The binder covered a surface of a DUF3013 family protein from Carnobacteriaceae where exposed strand edges flanked a hydrophobic patch, with acidic loops around the rim. The structures and effects on binding described here were all computed, and are plausible estimates rather than measurements.

Target sequence: MKTRQLSEYIQQALTEMQPNFQWKVVQNSEQHIVEVFFTFKVDVDKDVQVQDSEGKLNEPGVIQFEDAIAFYDPAISHASPQHYLQAFEMNFRIGIEKGYVDAILKQLNIVATQGSAQLRDFAEDDTIGQFDLQWSERNFNGTLKTMKATNRYDRTYLKFADEKEESFIDKIKKEDESDSVERI

Starting binder, a 65-residue miniprotein: MKKDLPSGYKANLEEFRKYSDEEIKEFFSQYADEERVLKIVESIRRLQRAGYKYLIIGLNGFSIN

Structure prediction before any mutation:
């Protein structure tokens, strides 16, 4: 059985989930990163001006907020983990368990849904002076524990490499060593 | 970007009238680098002169359509 590509699985999982936020899965094969961007929008009161993250002052309208999570291999990837809401280390030779990704996407949906409501409150409520998304490691680890305890944790692997890159990697591996690791 | 810092900060422009530019720069240095802090101060003063009440400062992830 072919090992599925991580970015394809995430795209399928988010499509099936039908979350209330906009999302985009990007596989950057040059930097070896899978990024999952997500975006909310909220209407802004005409009495409030907004300076965007590039420092430009804009007329009142709609605030668009974007953040991302990432998957990377610290031995291979050219990544800056601190630039993401959360960055998940994986070993590209082994892959990442589907159950672990499922837990990440479940937590992302919670964070994004709560974050959308928080952004609206921030924009509308004069008493709320700050906005930030928060990733709760406690909640994430609780989800993992529950999935494993109830036999809902799928241990099959997802790999970074797409079909083209996987074929190239497998060819190099066969030339260097006999390796029976499963492929996507 | 540090995940301990907010992505957005809402400035009450009237509250900042009583502070010098240097005091405002010092305050926002906890949230942003020097280049960004200068843009924040400039925007605060411009909007104060124009009579606005609040400025939402998008420190990270904000864009406007």
């Amino acid at each position: 059985m072919k090992t599925r590509q991580l970015s394809e699985y995430i795209q399928q999982a988010l499509t099936e989930m039908q979350p209330n936020f906009q999302w985009k899965v990007v596989q950057n094969s040059e930097q070896h990163i899978v990024e999952v961007f997500f975006t909310f929008k909220v209407d802004v009161d005409k009495d409030v001006q907004v300076q965007d993250s590039e420092g430009k002052l804009n007329e009142p309208g709609v605030i668009q907020f974007e953040d991302a999570i990432a998957f990377y291999d610290p031995a291979i990837s050219h990544a800056s983990p601190q630039h993401y809401l959360q960055a998940f280390e994986m070993n590209f030779r082994i892959g990442i368990e589907k159950g672990y990704v499922d837990a990440i996407l479940k937590q992302l949906n919670i964070v994004a849904t709560q974050g959308s409501a928080q952004l609206r409150d921030f924009a509308e409520d004069d008493t709320i002076g700050q906005f930030d998304l928060q990733w709760s490691e406690r909640n994430f680890n609780g989800t993992l524990k529950t999935m494993k305890a109830t036999n809902r944790y799928d241990r099959t692997y997802l790999k970074f490499a797409d079909e083209k890159e996987e074929s190239f990697i497998d060819k190099i591996k066969k030339e260097d060593e006999s390796d029976s690791v499963e492929r996507i | 970007m540090k995940k301990d810092l907010p992505s957005g900060y809402k400035a009450n422009l009237e509250e900042f009238r009583k502070y010098s530019d240097e005091e405002i720069k010092e305050f926002f240095s906890q949230y942003a680098d020097e280049e960004r802090v200068l843009k924040i101060v400039e925007s605060i003063r411009r909007l104060q002169r124009a009579g606005y009440k609040y400025l939402i400062i998008g420190l990270n992830g904000f864009s406007i359509n």

The binder's first strand paired with target G129 and F131, and its second with target Q49 and Q51. Binder I56 and F62 lay on the hydrophobic patch. Each round mutated the parent sequence, meaning the best design so far.

The first round combined S43->E, I56->R and S63->E, and the short verdict was likely far worse binding. No reliable complex emerged. Binder S43 had hydrogen-bonded to target Q51, and binder I56 had rested against target V48, V50, F122 and A123. Burying a charge among those nonpolar groups was a plausible cost, though it could not be separated from the other mutations.

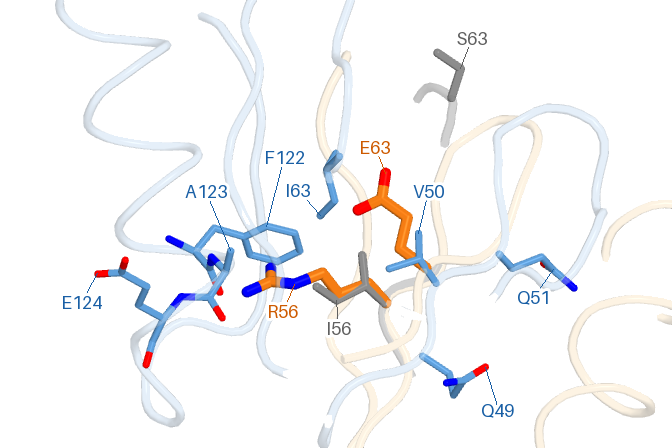
I56->R and S63->E overlaid on the parent pose near target V50, I63 and F122, with old side chains gray, new ones orange and target residues blue. The close-ups each come from a single predicted structure, whose polar contacts are dashed; the description keeps to bonds found in a majority of the models.

With F62->Y and S63->P, the complex was expected to form far less readily, and its geometry became uncertain. Binder F62 had nestled among target I63, F65, L119, F122 and F131, where an added hydroxyl may have been hard to accommodate. Proline, lacking an amide hydrogen, might also have disturbed the backbone pairing of binder S63 with target Q64.

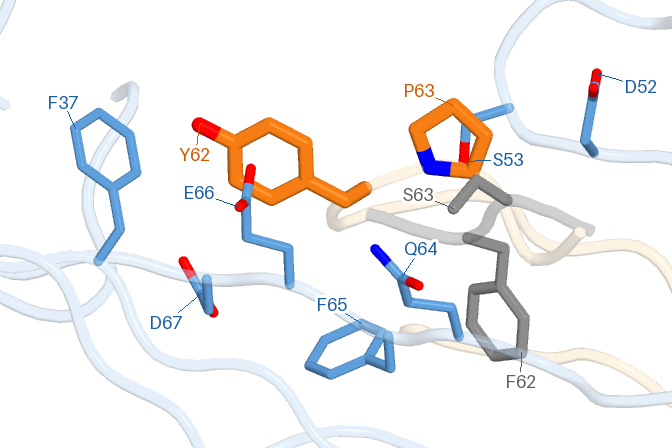
F62->Y and S63->P overlaid on the parent pose near target S53, Q64 and F65.

Given G8->E and N60->G, the binder was predicted to bind far less readily and could not be placed with confidence. Binder G8 and N60 had made backbone hydrogen bonds to target F131 and S53, respectively. Glutamate may have crowded the strand pairing, or glycine may have loosened the loop.

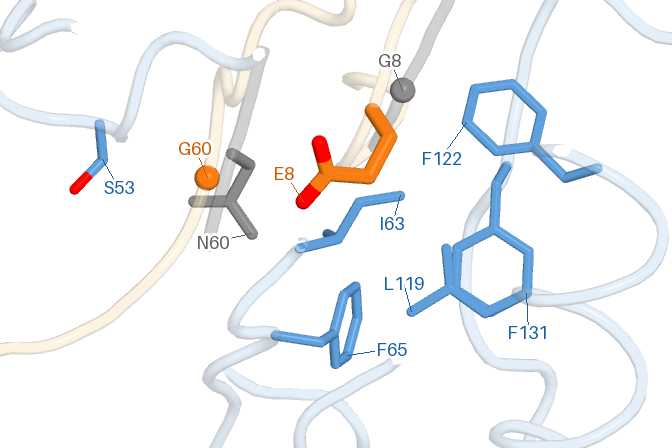
G8->E and N60->G with target S53, F122 and F131.

For R36->N, L47->T and S63->K, the forecast was much weaker binding. Binder N36 gave up the arginine's hydrogen bonds to target Q51, D52 and S53, while binder T47 kept target Q49 but lost L57. Binder K63 gained a salt bridge to target E66, yet the set still fell behind, and the contacts did not single out a cause.

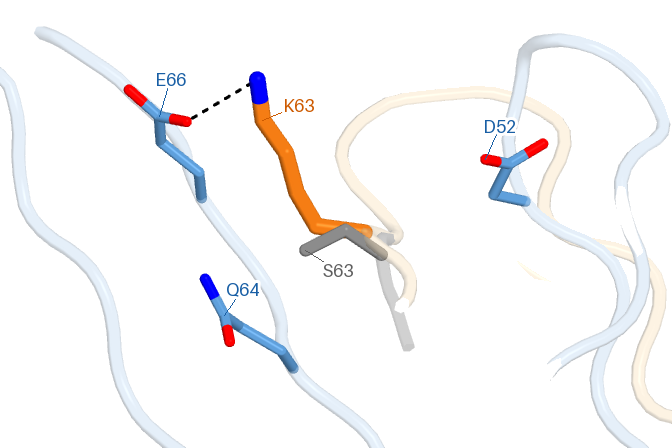
S63->K with target D52, Q64 and E66.

When the binder underwent I56->F and S63->E, its complex was predicted to form much less readily. Binder F56 retained the isoleucine's contacts and also reached target I63, while binder E63 came close to the like charge of target E66. Repulsion was one possible explanation, and an oversized ring another.

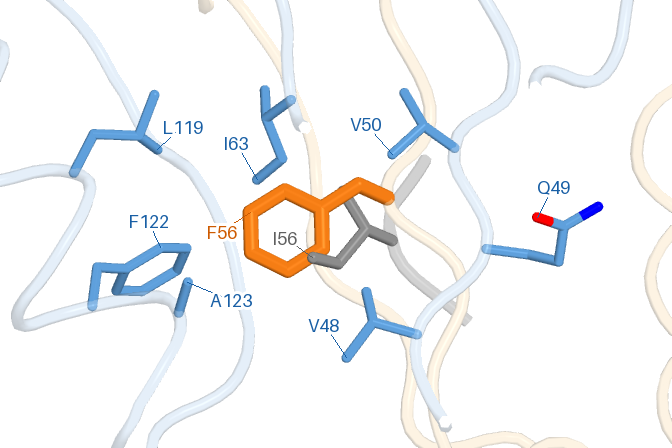
I56->F among target V48, V50, I63 and F122.

Carrying K10->N, Y52->F and I56->E, the binder was expected to engage the target far less readily, and no dependable arrangement was found. Binder K10 had hydrogen-bonded to the backbone of target F122, D125 and I128, probably beyond asparagine's reach. Glutamate at binder position 56 would have brought charge onto the hydrophobic patch. Binder Y52, which had lain against target Q49, lost only its hydroxyl.

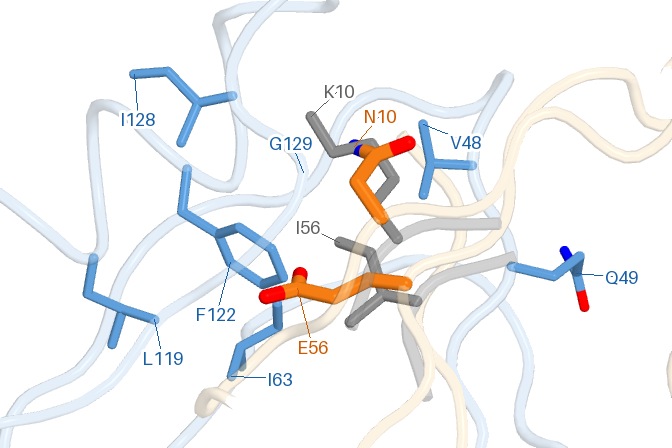
I56->E and K10->N overlaid on the parent pose near target V48, F122 and I128.

The short version for R36->T, F62->K, S63->E and N65->Q was likely far poorer binding. All the new residues merely grazed the target, as binder N65 had done before. Binder K62 kept only a faint contact with target F65, suggesting that a flexible, charged chain was a poor substitute for the aromatic ring. The starting design remained the parent sequence.

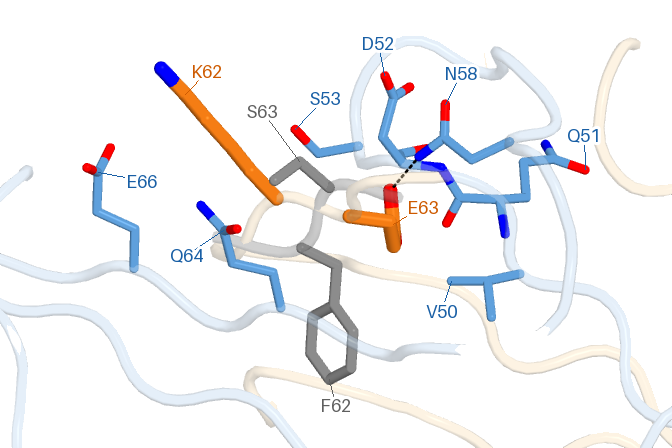
F62->K and S63->E with target S53, Q64 and E66.

After S7->R, G8->A and L47->A, the complex was predicted to form more readily, and all three mutations entered the parent sequence. Binder R7 formed a salt bridge with target D67, and the new methyl of binder A8 met target F122. Both kept their backbone bonds to target F131, while binder A47 largely withdrew from target Q49 and L57. Added charge pairing and packing on an intact strand plausibly accounted for the gain, although no mutation was tested alone.

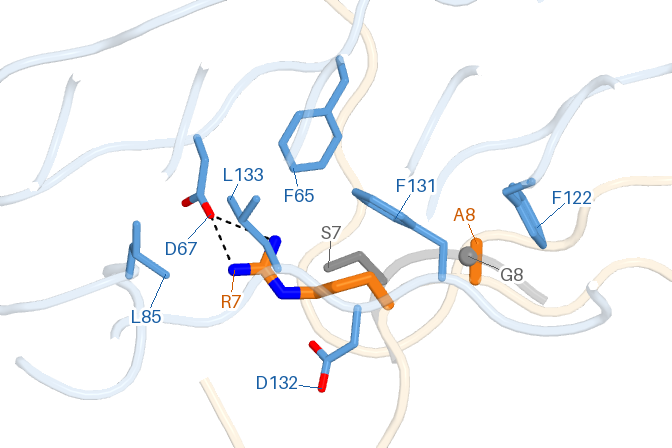
S7->R and G8->A with target D67, F122 and F131.

Bearing Y54->R and S63->A, the binder was modelled to bind about as before, and neither mutation was kept. At binder position 54, a hydrogen bond to target D126 became a salt bridge, while backbone pairing with target D47 was lost. Binder A63 preserved the backbone bond that serine now made to target E66, so the hydroxyl appeared dispensable.

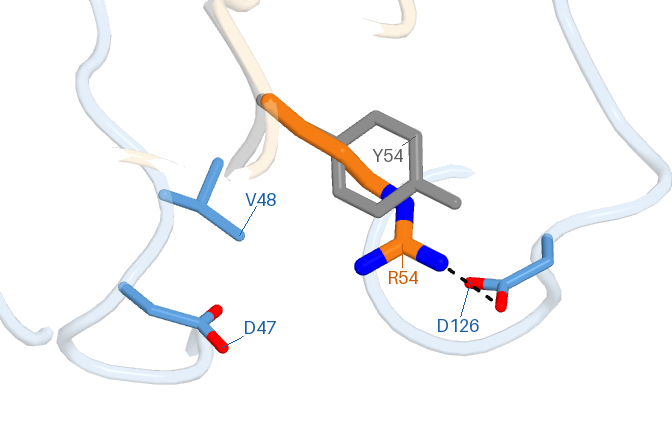
Y54->R with target D47, V48 and D126.

For M1->L and K18->A, the verdict was likely better binding, and both joined the parent sequence. Binder M1 had only brushed target Q82, whereas leucine made a backbone hydrogen bond with it. Binder position 18, in the first helix, had no lasting target contact before or after, so any contribution from it was presumably indirect.

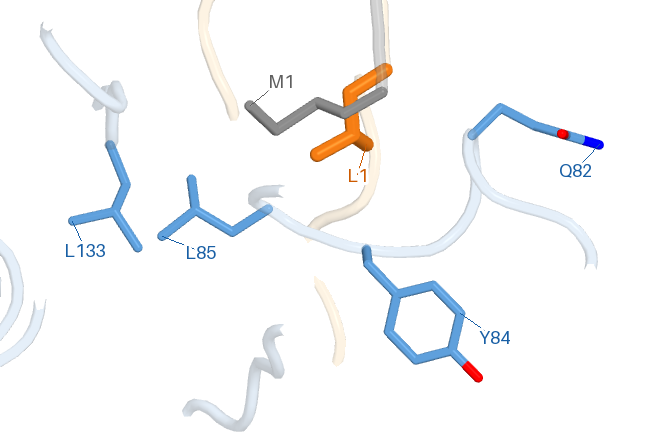
M1->L with target Q82, Y84 and L85.

With Y31->Q and Y54->E, the complex was expected to assemble far less readily. Binder Q31 lost the tyrosine's hydrogen bond to target Q130. Binder E54 still touched target V48, but lost its backbone pairing with target D47 and set a negative charge beside target D126. Repulsion and the missing bonds could each have contributed.

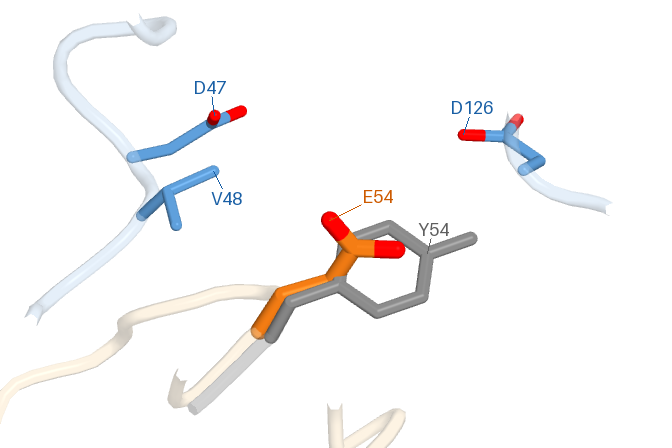
Y54->E with target D47, V48 and D126.

Given K3->Y, A8->H, R36->T and K53->H, the binder was predicted to bind much less readily, with no well-defined placement. Binder K3, R36 and K53 had hydrogen-bonded to target Q134, Q51 and D47, respectively. Binder A8 had sat against target F122, and histidine, like glutamate earlier, may have been too large there, although both came with other mutations.

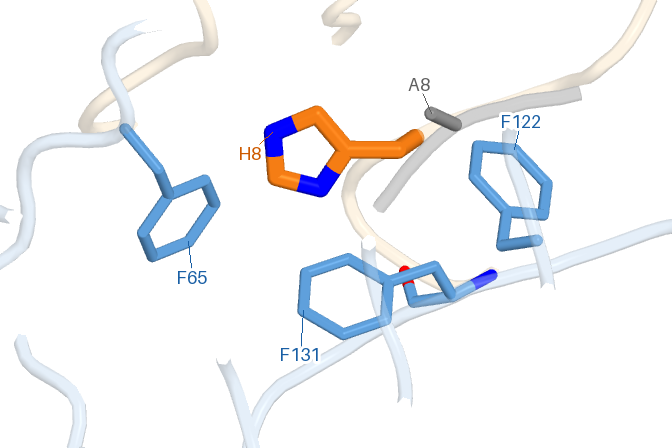
A8->H with target F65, F122 and F131.

In brief, R7->F, L55->R, F62->L and S63->T meant likely far worse binding. The complex could not be modelled reliably. Phenylalanine could not have maintained the salt bridge from binder R7 to target D67, and leucine may have covered target F65 and F131 less fully than binder F62 had. The effects of the other two mutations remained unclear.

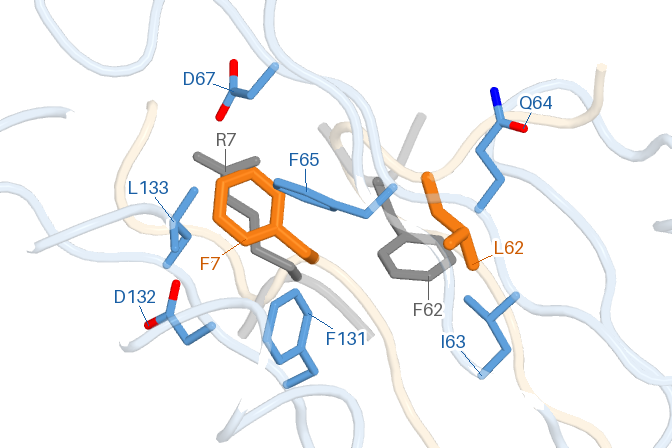
F62->L and R7->F with target F65, D67 and F131.

When the binder underwent L1->Q, K10->I, Y54->Q and L59->E, the complex was predicted to form far less readily, and its structure was again uncertain. Isoleucine could not have supplied the side-chain hydrogen bonds from binder K10 to the backbone of target F122, D125 and I128. That was a plausible cost, as was removing the ring of binder Y54 from target V48 and D126.

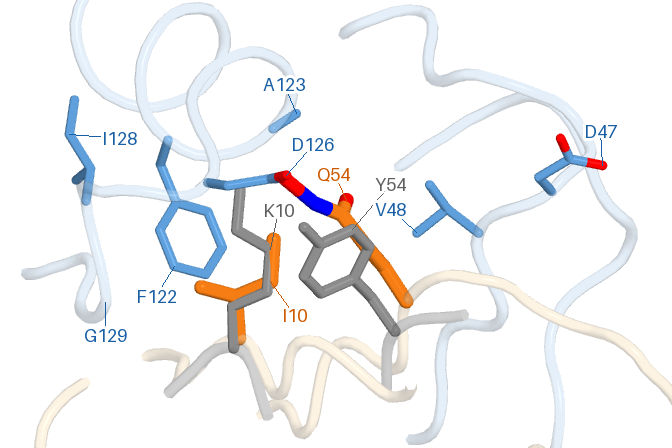
K10->I and Y54->Q with target V48, F122, D126 and I128.

Carrying L5->V, R36->E, A50->L and Y54->R, the binder was expected to bind more readily, and all four mutations were kept. Binder R54 formed a salt bridge with target D126, this time retaining its backbone pairing with target D47. Binder V5 scarcely reached target D132, and binder E36 and L50 made no persistent contact, so the hydrogen bonds of R36 appeared expendable. Elsewhere, binder R46 gained hydrogen bonds to target Q49 and Q51, and binder R7 to the backbone of target L133. Since Y54->R had made little difference alongside S63->A, the gain could not be assigned to its salt bridge alone.

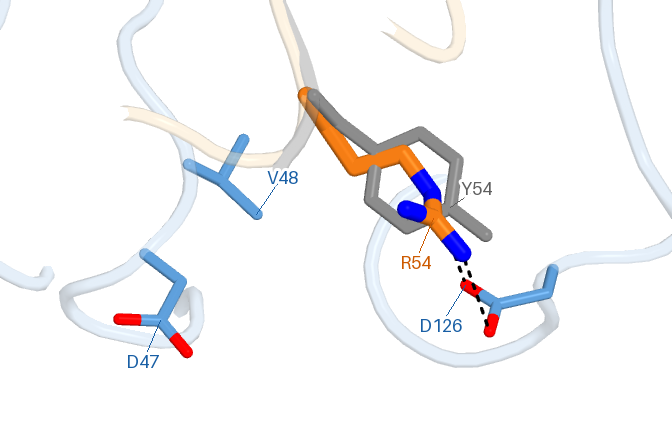
Y54->R beside target D47, V48 and D126.

This design was the best overall and was predicted to bind far better than the start. It carried M1->L, L5->V, S7->R, G8->A, K18->A, R36->E, L47->A, A50->L and Y54->R.

Final binder: LKKDVPRAYKANLEEFRAYSDEEIKEFFSQYADEEEVLKIVESIRRAQRLGYKRLIIGLNGFSIN

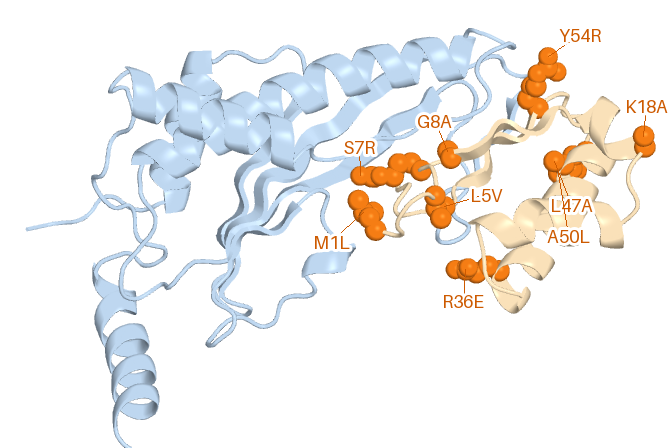
The final complex, with the target pale blue, the binder pale orange and side chains that differ from the start as orange spheres.

The predictions favored a binder that paired its backbone with the target at D47, Q49 and Q51 on one side and at G129 and F131 on the other, with nonpolar side chains filling the patch between. The preferred set was isoleucine at binder position 56 against target V48, V50 and F122, phenylalanine at binder position 62 against target F65 and F131, and a small alanine at binder position 8. Around the rim they favored long, positively charged donors, with binder R7 at target D67, binder K10 at the backbone around target D125, and binder R54 at target D126, where tyrosine also served. Binder Y31 and R46 added hydrogen bonds to target glutamines.

The predictions disfavored designs with charge or extra bulk at binder position 56, large residues at 8, replacements for K10 or F62, proline at 63, or acidic side chains facing target E66 and D126. Because every round changed several residues, each of these preferences remained an inference from combinations.